# Shaping an antibody against osmotically-inducible protein Y

The target is osmotically-inducible protein Y from Pseudomonadota, possibly a single domain of it. The binder, an antibody Fv, faces two helical stretches, a loop and the start of a strand.

Target sequence: MLQRQKSEGTGGYIDDTVVTTKVKSALLADKTIKSTEISVETFKGKVQLSGFVSSSADANRAVQVTRGVAGVKSVENDMRIK

Starting Fv: VH: QVQLQESGPGLVKPSETLSLTCTVSGFSLSDSSLHWVRQAPGKGLEWLGVIYDGGNIYYNTPFTSRLTISVDTSKNQFSLKLSSVTAADTAVYYCARIGDDEEPHWGQGTLVTVSS VL: EIVLTQSPDFQSVTPKEKVTITCRASQSVLNLLHWYQQKPDQSPKLLIKHASTLESGIPSRFSGSGSGTDFTLTINSLEAEDAATYYCQQRFLAEITFGQGTKLEIK

Predicted structure:
Amino acid sequence: MLQRQKSEGTGGYIDDTVVTTKVKSALLADKTIKSTEISVETFKGKVQLSGFVSSSADANRAVQVTRGVAGVKSVENDMRIK
Amino acid sequence: QVQLQESGPGLVKPSETLSLTCTVSGFSLSDSSLHWVRQAPGKGLEWLGVIYDGGNIYYNTPFTSRLTISVDTSKNQFSLKLSSVTAADTAVYYCARIGDDEEPHWGQGTLVTVSS
Amino acid sequence: EIVLTQSPDFQSVTPKEKVTITCRASQSVLNLLHWYQQKPDQSPKLLIKHASTLESGIPSRFSGSGSGTDFTLTINSLEAEDAATYYCQQRFLAEITFGQGTKLEIK
């Protein structure tokens, strides 16, 4: 029995493990992000990105890619430029 | 019982705005991911957009300039507005609750014809 | 955007034969590929979720396989009520896409 993480009658149960896997896969597939030591954590569809990227443009792109993944409700950008 | 029912005018003139309402019951709109999908006669399914619980809205890319999706939780209504319609927008329009692990629920669909 | 391309677009089939429909994604969708059946004047009905998991109430003659970019829906012994249009759908991105559809008719 899955841990109950959704209220009765909702249109979508969000499995944070599945969301994290989708986000990691999407970031790896994106050819424009050149430094990808990005850590992904998800809690109830809220995704925190941390770690290091090469530029603010790469950070912005990583946030955009993450927001495009199904099940992502919000993105917290805690990445640092190296 | 989860139920979704589309309503709106069946005929819309070119260049006007198509407005549809999906009335829902059996679940809370504030906790739901709700989609609009359409199907032109004899053609395939075309996803239009979604609103997630939490308020994030995603539109199919070609529709981003013409499409507005909204929710009124006090009325249990999920709505679509598509501006500047042409004959290419003639379709059956579906509202749907589509989740990752749950059985999807679709409305019966409503035909909208765009004609002079 | 993830484009899903189905093959074939149309197939005329004799009952009891095996039918195979393919779906190719323009980038990996992991196993987040789903199959729907749609009969005339009806809403789409989910058959297979997560590439291979049969939805409750769907006959066991339906099966799905694949991962990443290449997926297959199989109907092992076609029955007359299986005449319909079949769609693949990805739920990897919030921007959902469907394949163009495969229409099956009975000879």
């Amino acid at each position: 029995m899955l841990q109950r993480q959704k209220s009765e009658g909702t249109g979508g149960y969000i499995d944070d493990t599945v969301v994290t896997t989708k986000v990691k896969s999407a970031l790896l597939a994106d050819k424009t992000i050149k430094s990808t030591e990005i850590s992904v954590e998800t809690f109830k569809g809220k995704v925190q990105l941390s770690g290091f990227v090469s530029s603010s443009a790469d950070a912005n792109r990583a946030v955009q890619v993450t927001r495009g993944v199904a099940g992502v409700k919000s993105v917290e950008n805690d990445m640092r430029i190296k | 019982q989860v139920q979704l029912q589309e309503s709106g005018p069946g005929l819309v003139k070119p260049s006007e705005t198509l407005s549809l309402t999906c009335t829902v019951s059996g679940f809370s709109l504030s906790d739901s991911s709700l989609h609009w999908v359409r199907q032109a006669p004899g053609k395939g399914l075309e996803w239009l957009g979604v609103i997630y619980d939490g308020g994030n809205i995603y539109y199919n890319t070609p529709f981003t300039s013409r499409l507005t999706i909204s929710v009124d939780t006090s009325k249990n209504q999920f709505s679509l507005k598509l501006s500047s319609v042409t004959a290419a927008d003639t379709a059956v329009y579906y509202c749907a609750r589509i989740g990752d692990d749950e059985e999807p629920h679709w409305g019966q669909g409503t035909l909208v014809t765009v004609s002079s | 955007e993830i484009v899903l391309t189905q093959s074939p677009d149309f197939q005329s089939v004799t009952p009891k034969e095996k039918v195979t429909i393919t779906c190719r994604a323009s980038q990996s969708v992991l196993n987040l590929l789903h199959w729907y059946q749609q009969k005339p004047d009806q809403s789409p009905k989910l058959l297979i979720k997560h590439a291979s998991t049969l939805e409750s109430g769907i006959p066991s003659r339906f099966s799905g396989s694949g991962s990443g970019t290449d997926f297959t829906l199989t109907i092992n012994s076609l029955e007359a009520e299986d005449a319909a249009t079949y769609y693949c759908q990805q739920r990897f991105l919030a921007e959902i896409t469907f394949g163009q559809g495969t229409k099956l008719e009975i000879k």

Heavy- and light-chain residues carry the prefixes H: and L:, and target residues have none. Numbering is sequential along each chain rather than by an antibody scheme. One helical stretch presents V18, V19, K22, S25 and A26. The other presents R67 and G68, followed by the V69–K73 loop and strand residue S74. All structures and binding effects here are computed predictions, not laboratory measurements.

## 1. H:D101→Q + L:L32→E

H:D101 in CDR-H3 sits near the like-charged D15, and L:L32 in CDR-L1 rests against K22. What happens when the first loses a charge and the second gains one?

Predicted affinity increases greatly, and this mutant becomes the incumbent, the running best on which further changes are made. L:E32 keeps the K22 contact and adds a salt bridge, while H:Q101 only grazes Y13 and D15. Added attraction and relieved repulsion may both contribute.

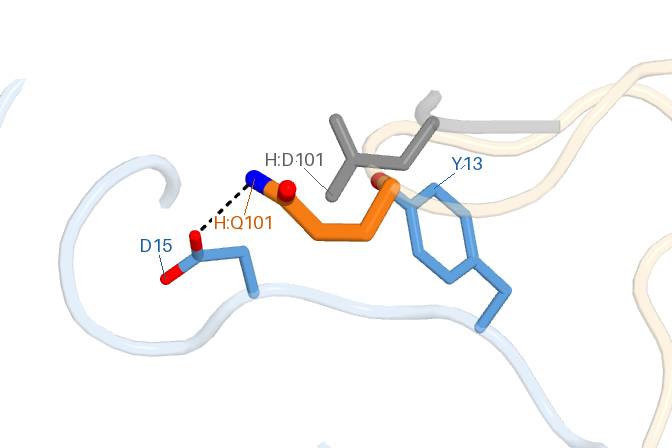
H:D101→Q beside Y13 and D15, with the old side chain gray, the new one orange and target residues blue. Dashes in these pictures mark polar contacts in a single prediction; the discussion ignores those that don't recur across predictions.

## 2. L:F92→S

L:F92 in CDR-L3 lies across K22, S25 and A26 and shares a backbone hydrogen bond with A70. How does a small, polar serine fare here?

It ranks far lower, and the complex cannot be modelled with confidence. The ring probably supplies a broad contact with the helix that serine cannot match.

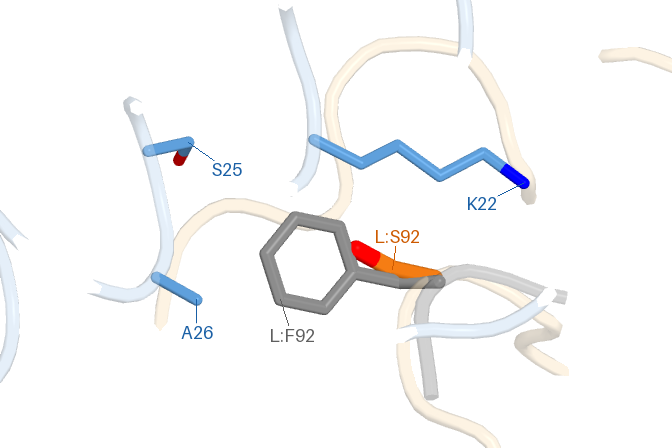
L:F92→S with K22, S25 and A26.

## 3. H:D100→E

H:D100 just brushes Y13 and D15. What does lengthening this acid by one carbon do?

The ranking is essentially unchanged, so the incumbent stays. H:E100 lies against Y13 and D15, makes a backbone hydrogen bond with Y13 and forms a salt bridge with K22, while H:Q101 settles against D15. These contacts do not explain why no gain follows.

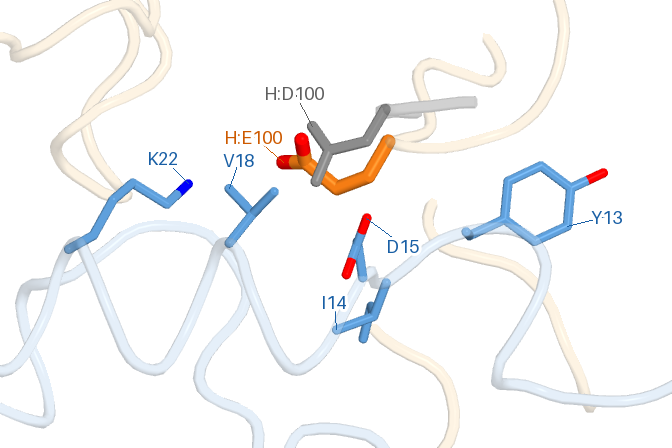
H:D100→E with Y13, I14, D15, V18 and K22.

## 4. H:D100→F + L:E32→Y

What if aromatic rings replace both H:D100, at the edge of Y13 and D15, and L:E32, the partner of K22?

Predicted affinity decreases sharply. H:F100 meets I14 and G71, and L:Y32 covers V18 and K22, but the salt bridge disappears, as does the contact of L:L30 with K22. The new nonpolar contacts seem a poor trade for the charge pair.

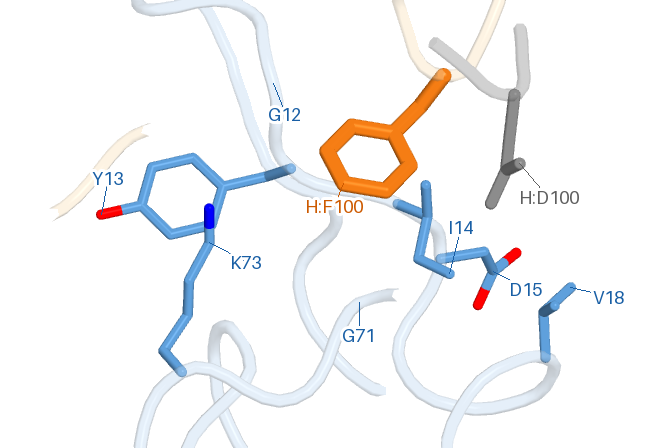
H:D100→F amid Y13, I14, D15, V18 and G71.

## 5. H:Y58→M + H:G99→W + L:E32→W

H:Y58 in CDR-H2 leans on R67 and hydrogen-bonds to the backbones of R67 and V72. H:G99 has no lasting contact, and L:E32 pairs with K22. How do three hydrophobic replacements compare?

The mutant ranks far lower. H:W99 reaches G12 and L:W32 touches V18 and K22, but H:M58 holds nothing steadily. The salt bridge goes, along with the bond from H:N56 to K73 and the contact of L:L30 with K22. Losing polar anchors on both sides of the site is a likely cause.

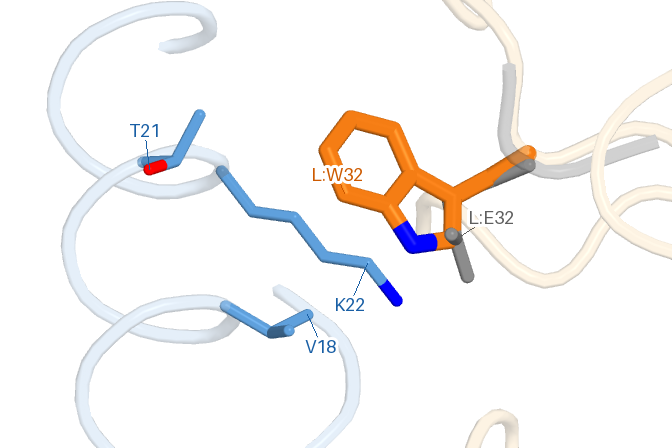
L:E32→W with V18, T21 and K22.

## 6. H:Y52→N + H:G99→W + H:Q101→V

H:Y52 sits on G71 and hydrogen-bonds to its backbone, H:G99 is unengaged, and H:Q101 skims Y13 and D15. Where does changing all three leave the design?

It ranks lower. H:N52 hardly reaches V72, H:V101 hardly reaches Y13, and H:W99 finds no steady partner. The tyrosine's lost grip on the loop may be responsible, though that change is not tested alone.

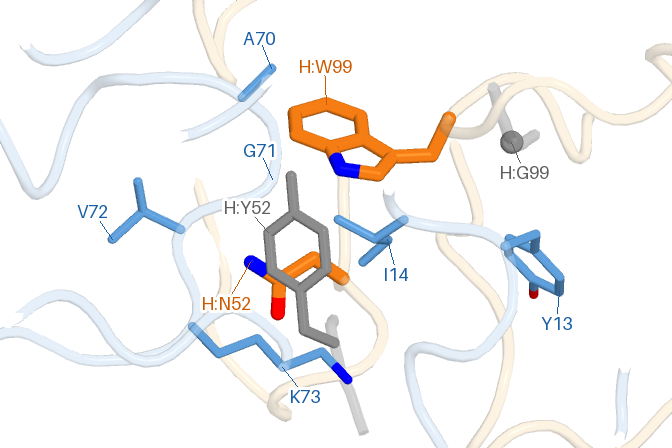
H:Y52→N + H:G99→W with Y13, I14 and A70 through K73.

## 7. L:E32→M + L:L93→I

L:E32 bridges to K22, while L:L93 lightly touches G68, V69 and A70. What comes of a flexible, neutral side chain at the first position and an isomer at the second?

Predicted affinity decreases. L:I93 behaves like the leucine, L:M32 contacts V18 and K22, and H:D100 gains V18, while L:L30 lets go of K22. Again, nonpolar contact appears not to replace the salt bridge.

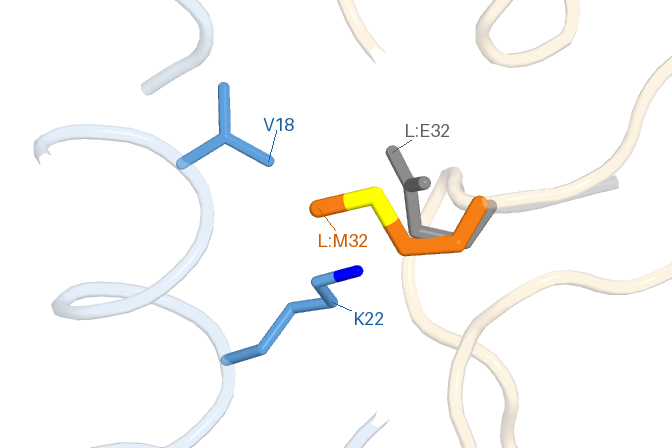
L:E32→M with V18 and K22.

## 8. H:D100→E + H:Q101→D + L:E95→P

H:D100 and H:Q101 both graze Y13 and D15, and L:E95 has no regular target partner. What follows from lengthening one acid, restoring another and placing proline in CDR-L3?

This mutant ranks higher and becomes the incumbent. The new residues make little contact themselves, with H:E100 just reaching K44 and K73, but the pose shifts. H:N56 trades a bond to the K73 backbone for hydrogen bonds to the R67 side chain and the backbones of R67 and V72, while H:Y58 releases R67. Proline may stiffen its loop and favor this seating, but the three effects cannot be separated.

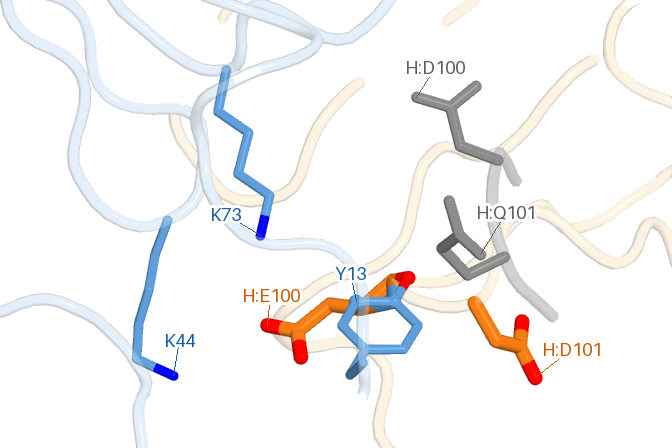
H:D100→E + H:Q101→D with Y13, K44 and K73, the old binder laid onto the new pose.

## 9. H:Y58→H

H:Y58 now rests on G68. How does the smaller ring of histidine do there?

Predicted affinity increases, making this mutant the incumbent. H:H58 hydrogen-bonds to the R67 backbone, and elsewhere L:H50 gains contact with V18 and L:I96 with A70. A compact polar ring plausibly suits the spacing here and lets the light chain settle closer.

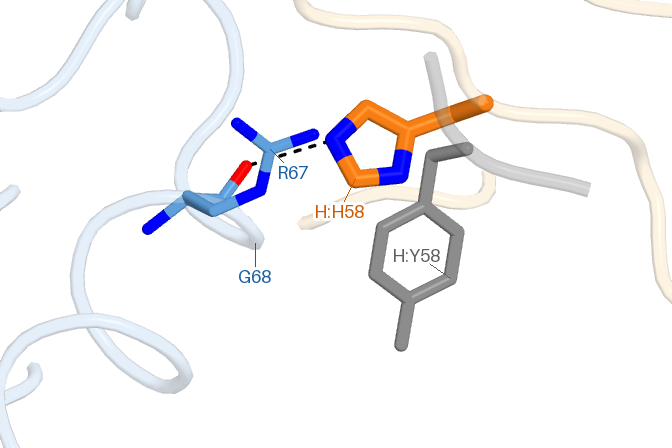
H:Y58→H with R67 and G68.

## 10. L:E32→D + L:L93→N

L:E32 pairs with K22, and L:L93 now lies against V69. What is the effect of shortening the acid and making the leucine's position polar?

The design ranks far lower, with no reliable placement on the target. Aspartate may reach K22 poorly, asparagine may suit V69 poorly, or both.

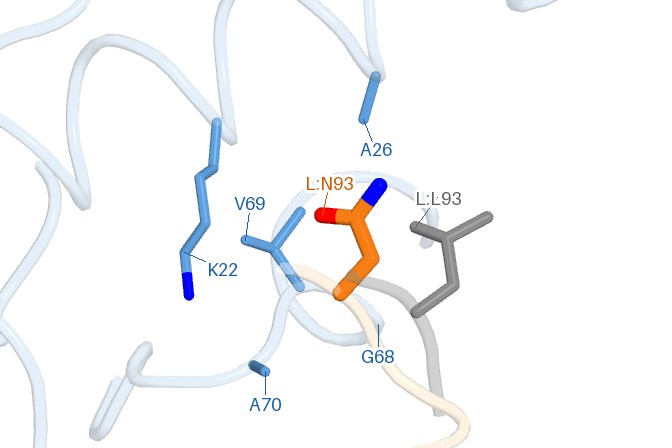
L:L93→N with K22, A26, G68, V69 and A70.

## 11. H:Y52→W + H:D53→Q + L:R91→V

H:Y52 covers G71 through K73 and bonds to the G71 backbone. H:D53 forms a salt bridge with K73, and the backbone of L:R91 hydrogen-bonds to K22. What does replacing all three bring?

Predicted affinity decreases. In a shifted pose, H:W52 meets A70, H:Q53 touches I14 and K73 without a charge pair, and L:V91 only skims K22 and A70. H:N56 loses its bonds to the target backbone. These losses seem to outweigh gains that include a salt bridge from H:E100 to R4.

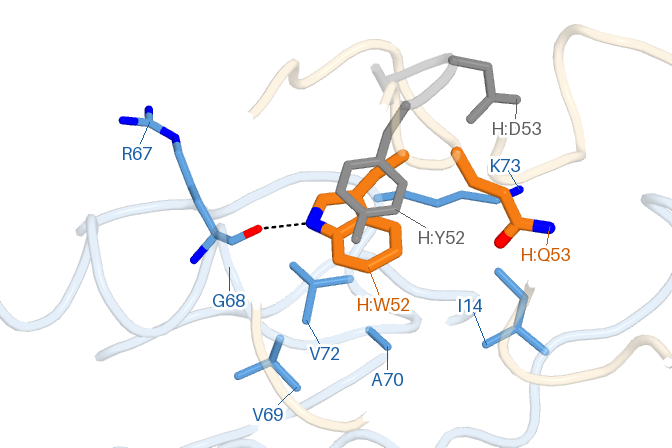
H:Y52→W + H:D53→Q with I14, R67, A70, V72 and K73.

## 12. H:D53→Q + L:I96→F

Suppose H:D53, the partner of K73, turns neutral while L:I96, which touches A70, grows into phenylalanine. How does that rank?

Far lower than the incumbent. H:Q53 scarcely reaches K73, and although L:F96 still contacts A70, K22 loses its bonds to L:E32 and L:R91, and L:H50 leaves V18. The ring may nudge the light chain out of place, compounding the lost charge pair at K73.

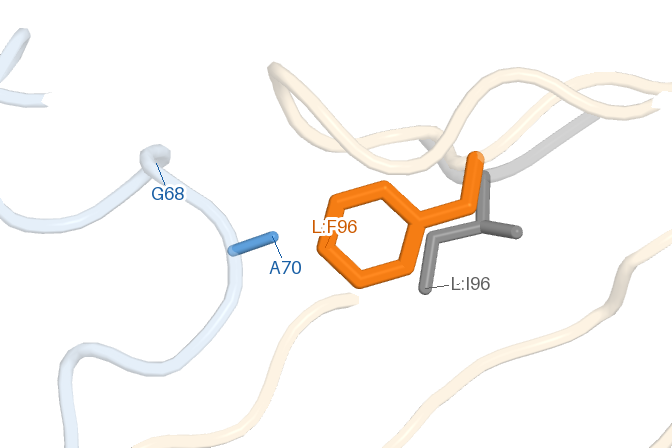
L:I96→F with G68 and A70.

## 13. H:G55→D + L:L30→V

H:G55 sits at the fringe of K73, and L:L30 lies on K22 and S25. What do an extra acid and a shorter hydrophobic side chain do together?

Predicted affinity stays about level, and neither change is kept. H:D55 forms a salt bridge with R67 and H:E100 gains contact with D15 and V18, but L:V30 retains only a faint touch on S25. Gains and losses may cancel.

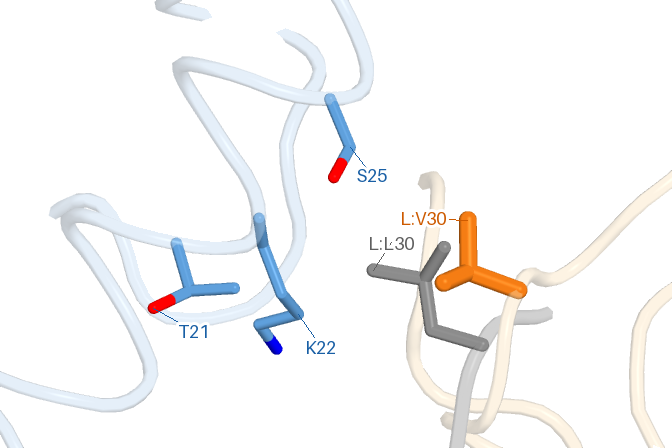
L:L30→V with T21, K22 and S25.

## 14. H:L34→G

H:L34 in CDR-H1 makes no sustained contact with the target. What happens without its side chain?

The mutant ranks about the same, leaving the incumbent in place. Glycine makes no contact either, and L:H50 slips off V18. Distance from the interface probably explains the tolerance, which says little about the antibody's own stability.

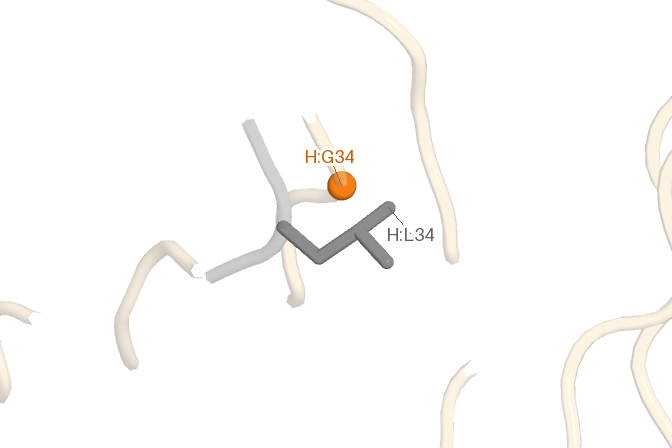
H:L34→G, with no target residue near enough to draw.

## 15. H:E100→F + L:F92→V

In the incumbent, H:E100 touches V19 and G71 and forms a salt bridge with K22. L:F92 covers K22 and A26 and bonds to A70 through its backbone. What if the first position gains a ring and the second gives one up?

Predicted affinity decreases steeply, and no dependable pose emerges. This fits the result for serine at L:92, although losing an acid beside K22 may also matter.

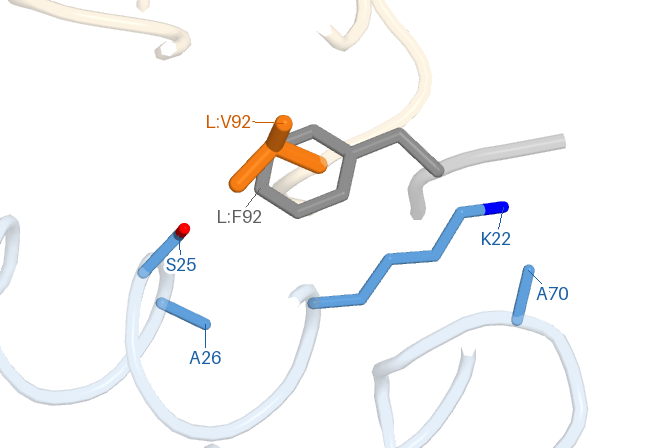
L:F92→V with K22, S25, A26 and A70.

## 16. L:H50→V

L:H50 in CDR-L2 rests against V18. How does one valine fare opposite another?

The mutant ranks lower. L:V50 makes no steady contact, and L:I96 loses A70. Valine matches the chemistry of V18 but is probably too short to reach it.

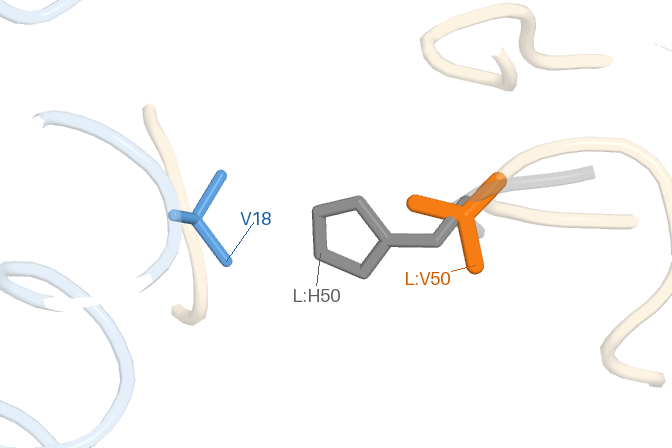
L:H50→V with V18.

## 17. H:G54→S + H:N56→Y + L:L93→T

H:G54 brushes K73 and S74, H:N56 hydrogen-bonds to R67, V72 and K73, and L:L93 touches V69. What results from putting a hydroxyl-bearing residue at each?

Predicted affinity decreases. The pose shifts, H:S54 bonds to the K73 backbone, H:D31 pairs with K73, and L:T93 keeps V69. H:Y56 still contacts R67 and K73 but lacks asparagine's bonds to the backbone. That loss may contribute, as may the parting of H:E100 from its K22 salt bridge, H:Y52 from V72 and L:H50 from V18.

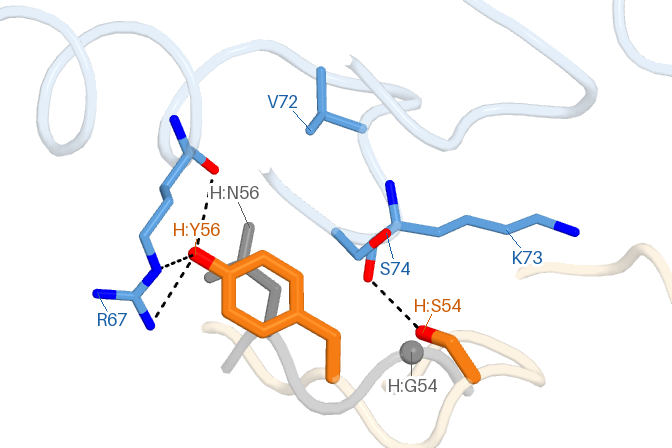
H:N56→Y + H:G54→S with R67, V72, K73 and S74.

## The final design and what the target wants

Mutant 9 is the overall best, ranking far higher than the start, with a confidently predicted interface. Its net changes are H:Y58→H + H:D100→E + L:L32→E + L:E95→P.

Final Fv: VH: QVQLQESGPGLVKPSETLSLTCTVSGFSLSDSSLHWVRQAPGKGLEWLGVIYDGGNIHYNTPFTSRLTISVDTSKNQFSLKLSSVTAADTAVYYCARIGEDEEPHWGQGTLVTVSS VL: EIVLTQSPDFQSVTPKEKVTITCRASQSVLNELHWYQQKPDQSPKLLIKHASTLESGIPSRFSGSGSGTDFTLTINSLEAEDAATYYCQQRFLAPITFGQGTKLEIK

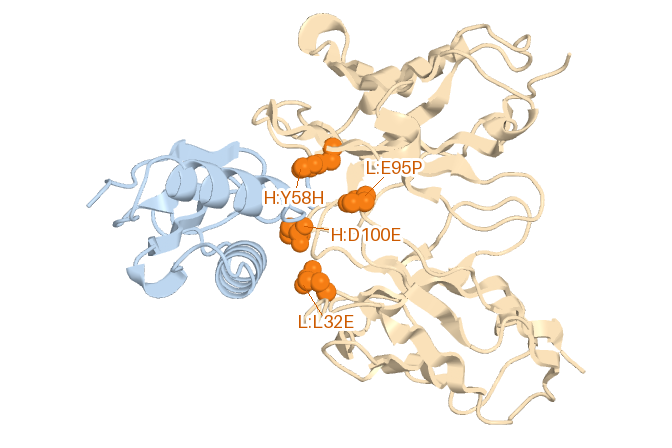
The final complex, with the target pale blue, the binder pale orange and side chains that differ from the start as orange spheres.

The predictions favor acidic partners for both lysines in the site: L:E32, joined by H:E100, at K22, and H:D53 at K73. Along the K22 helix they favor side chains with enough size and reach, notably aromatic L:F92 over K22 and A26, and L:H50 against V18.

From R67 to K73, they favor hydrogen bonds to the target's backbone. Tyrosine at H:52, asparagine at H:56 and histidine at H:58 supply these, along with the backbones of L:F92 and L:A94. Aliphatic L:L93 and L:I96 cover V69 and A70.

The predictions discourage small residues at L:92, valine at L:50, hydrophobic replacements for L:E32 and a neutral H:53. Aspartate at L:32 and larger rings at H:52, H:56 or L:96 also appear only in lower-ranked mutants, though most of these warnings rest on combined changes. Extra contacts alone, even salt bridges, do not guarantee higher predicted affinity.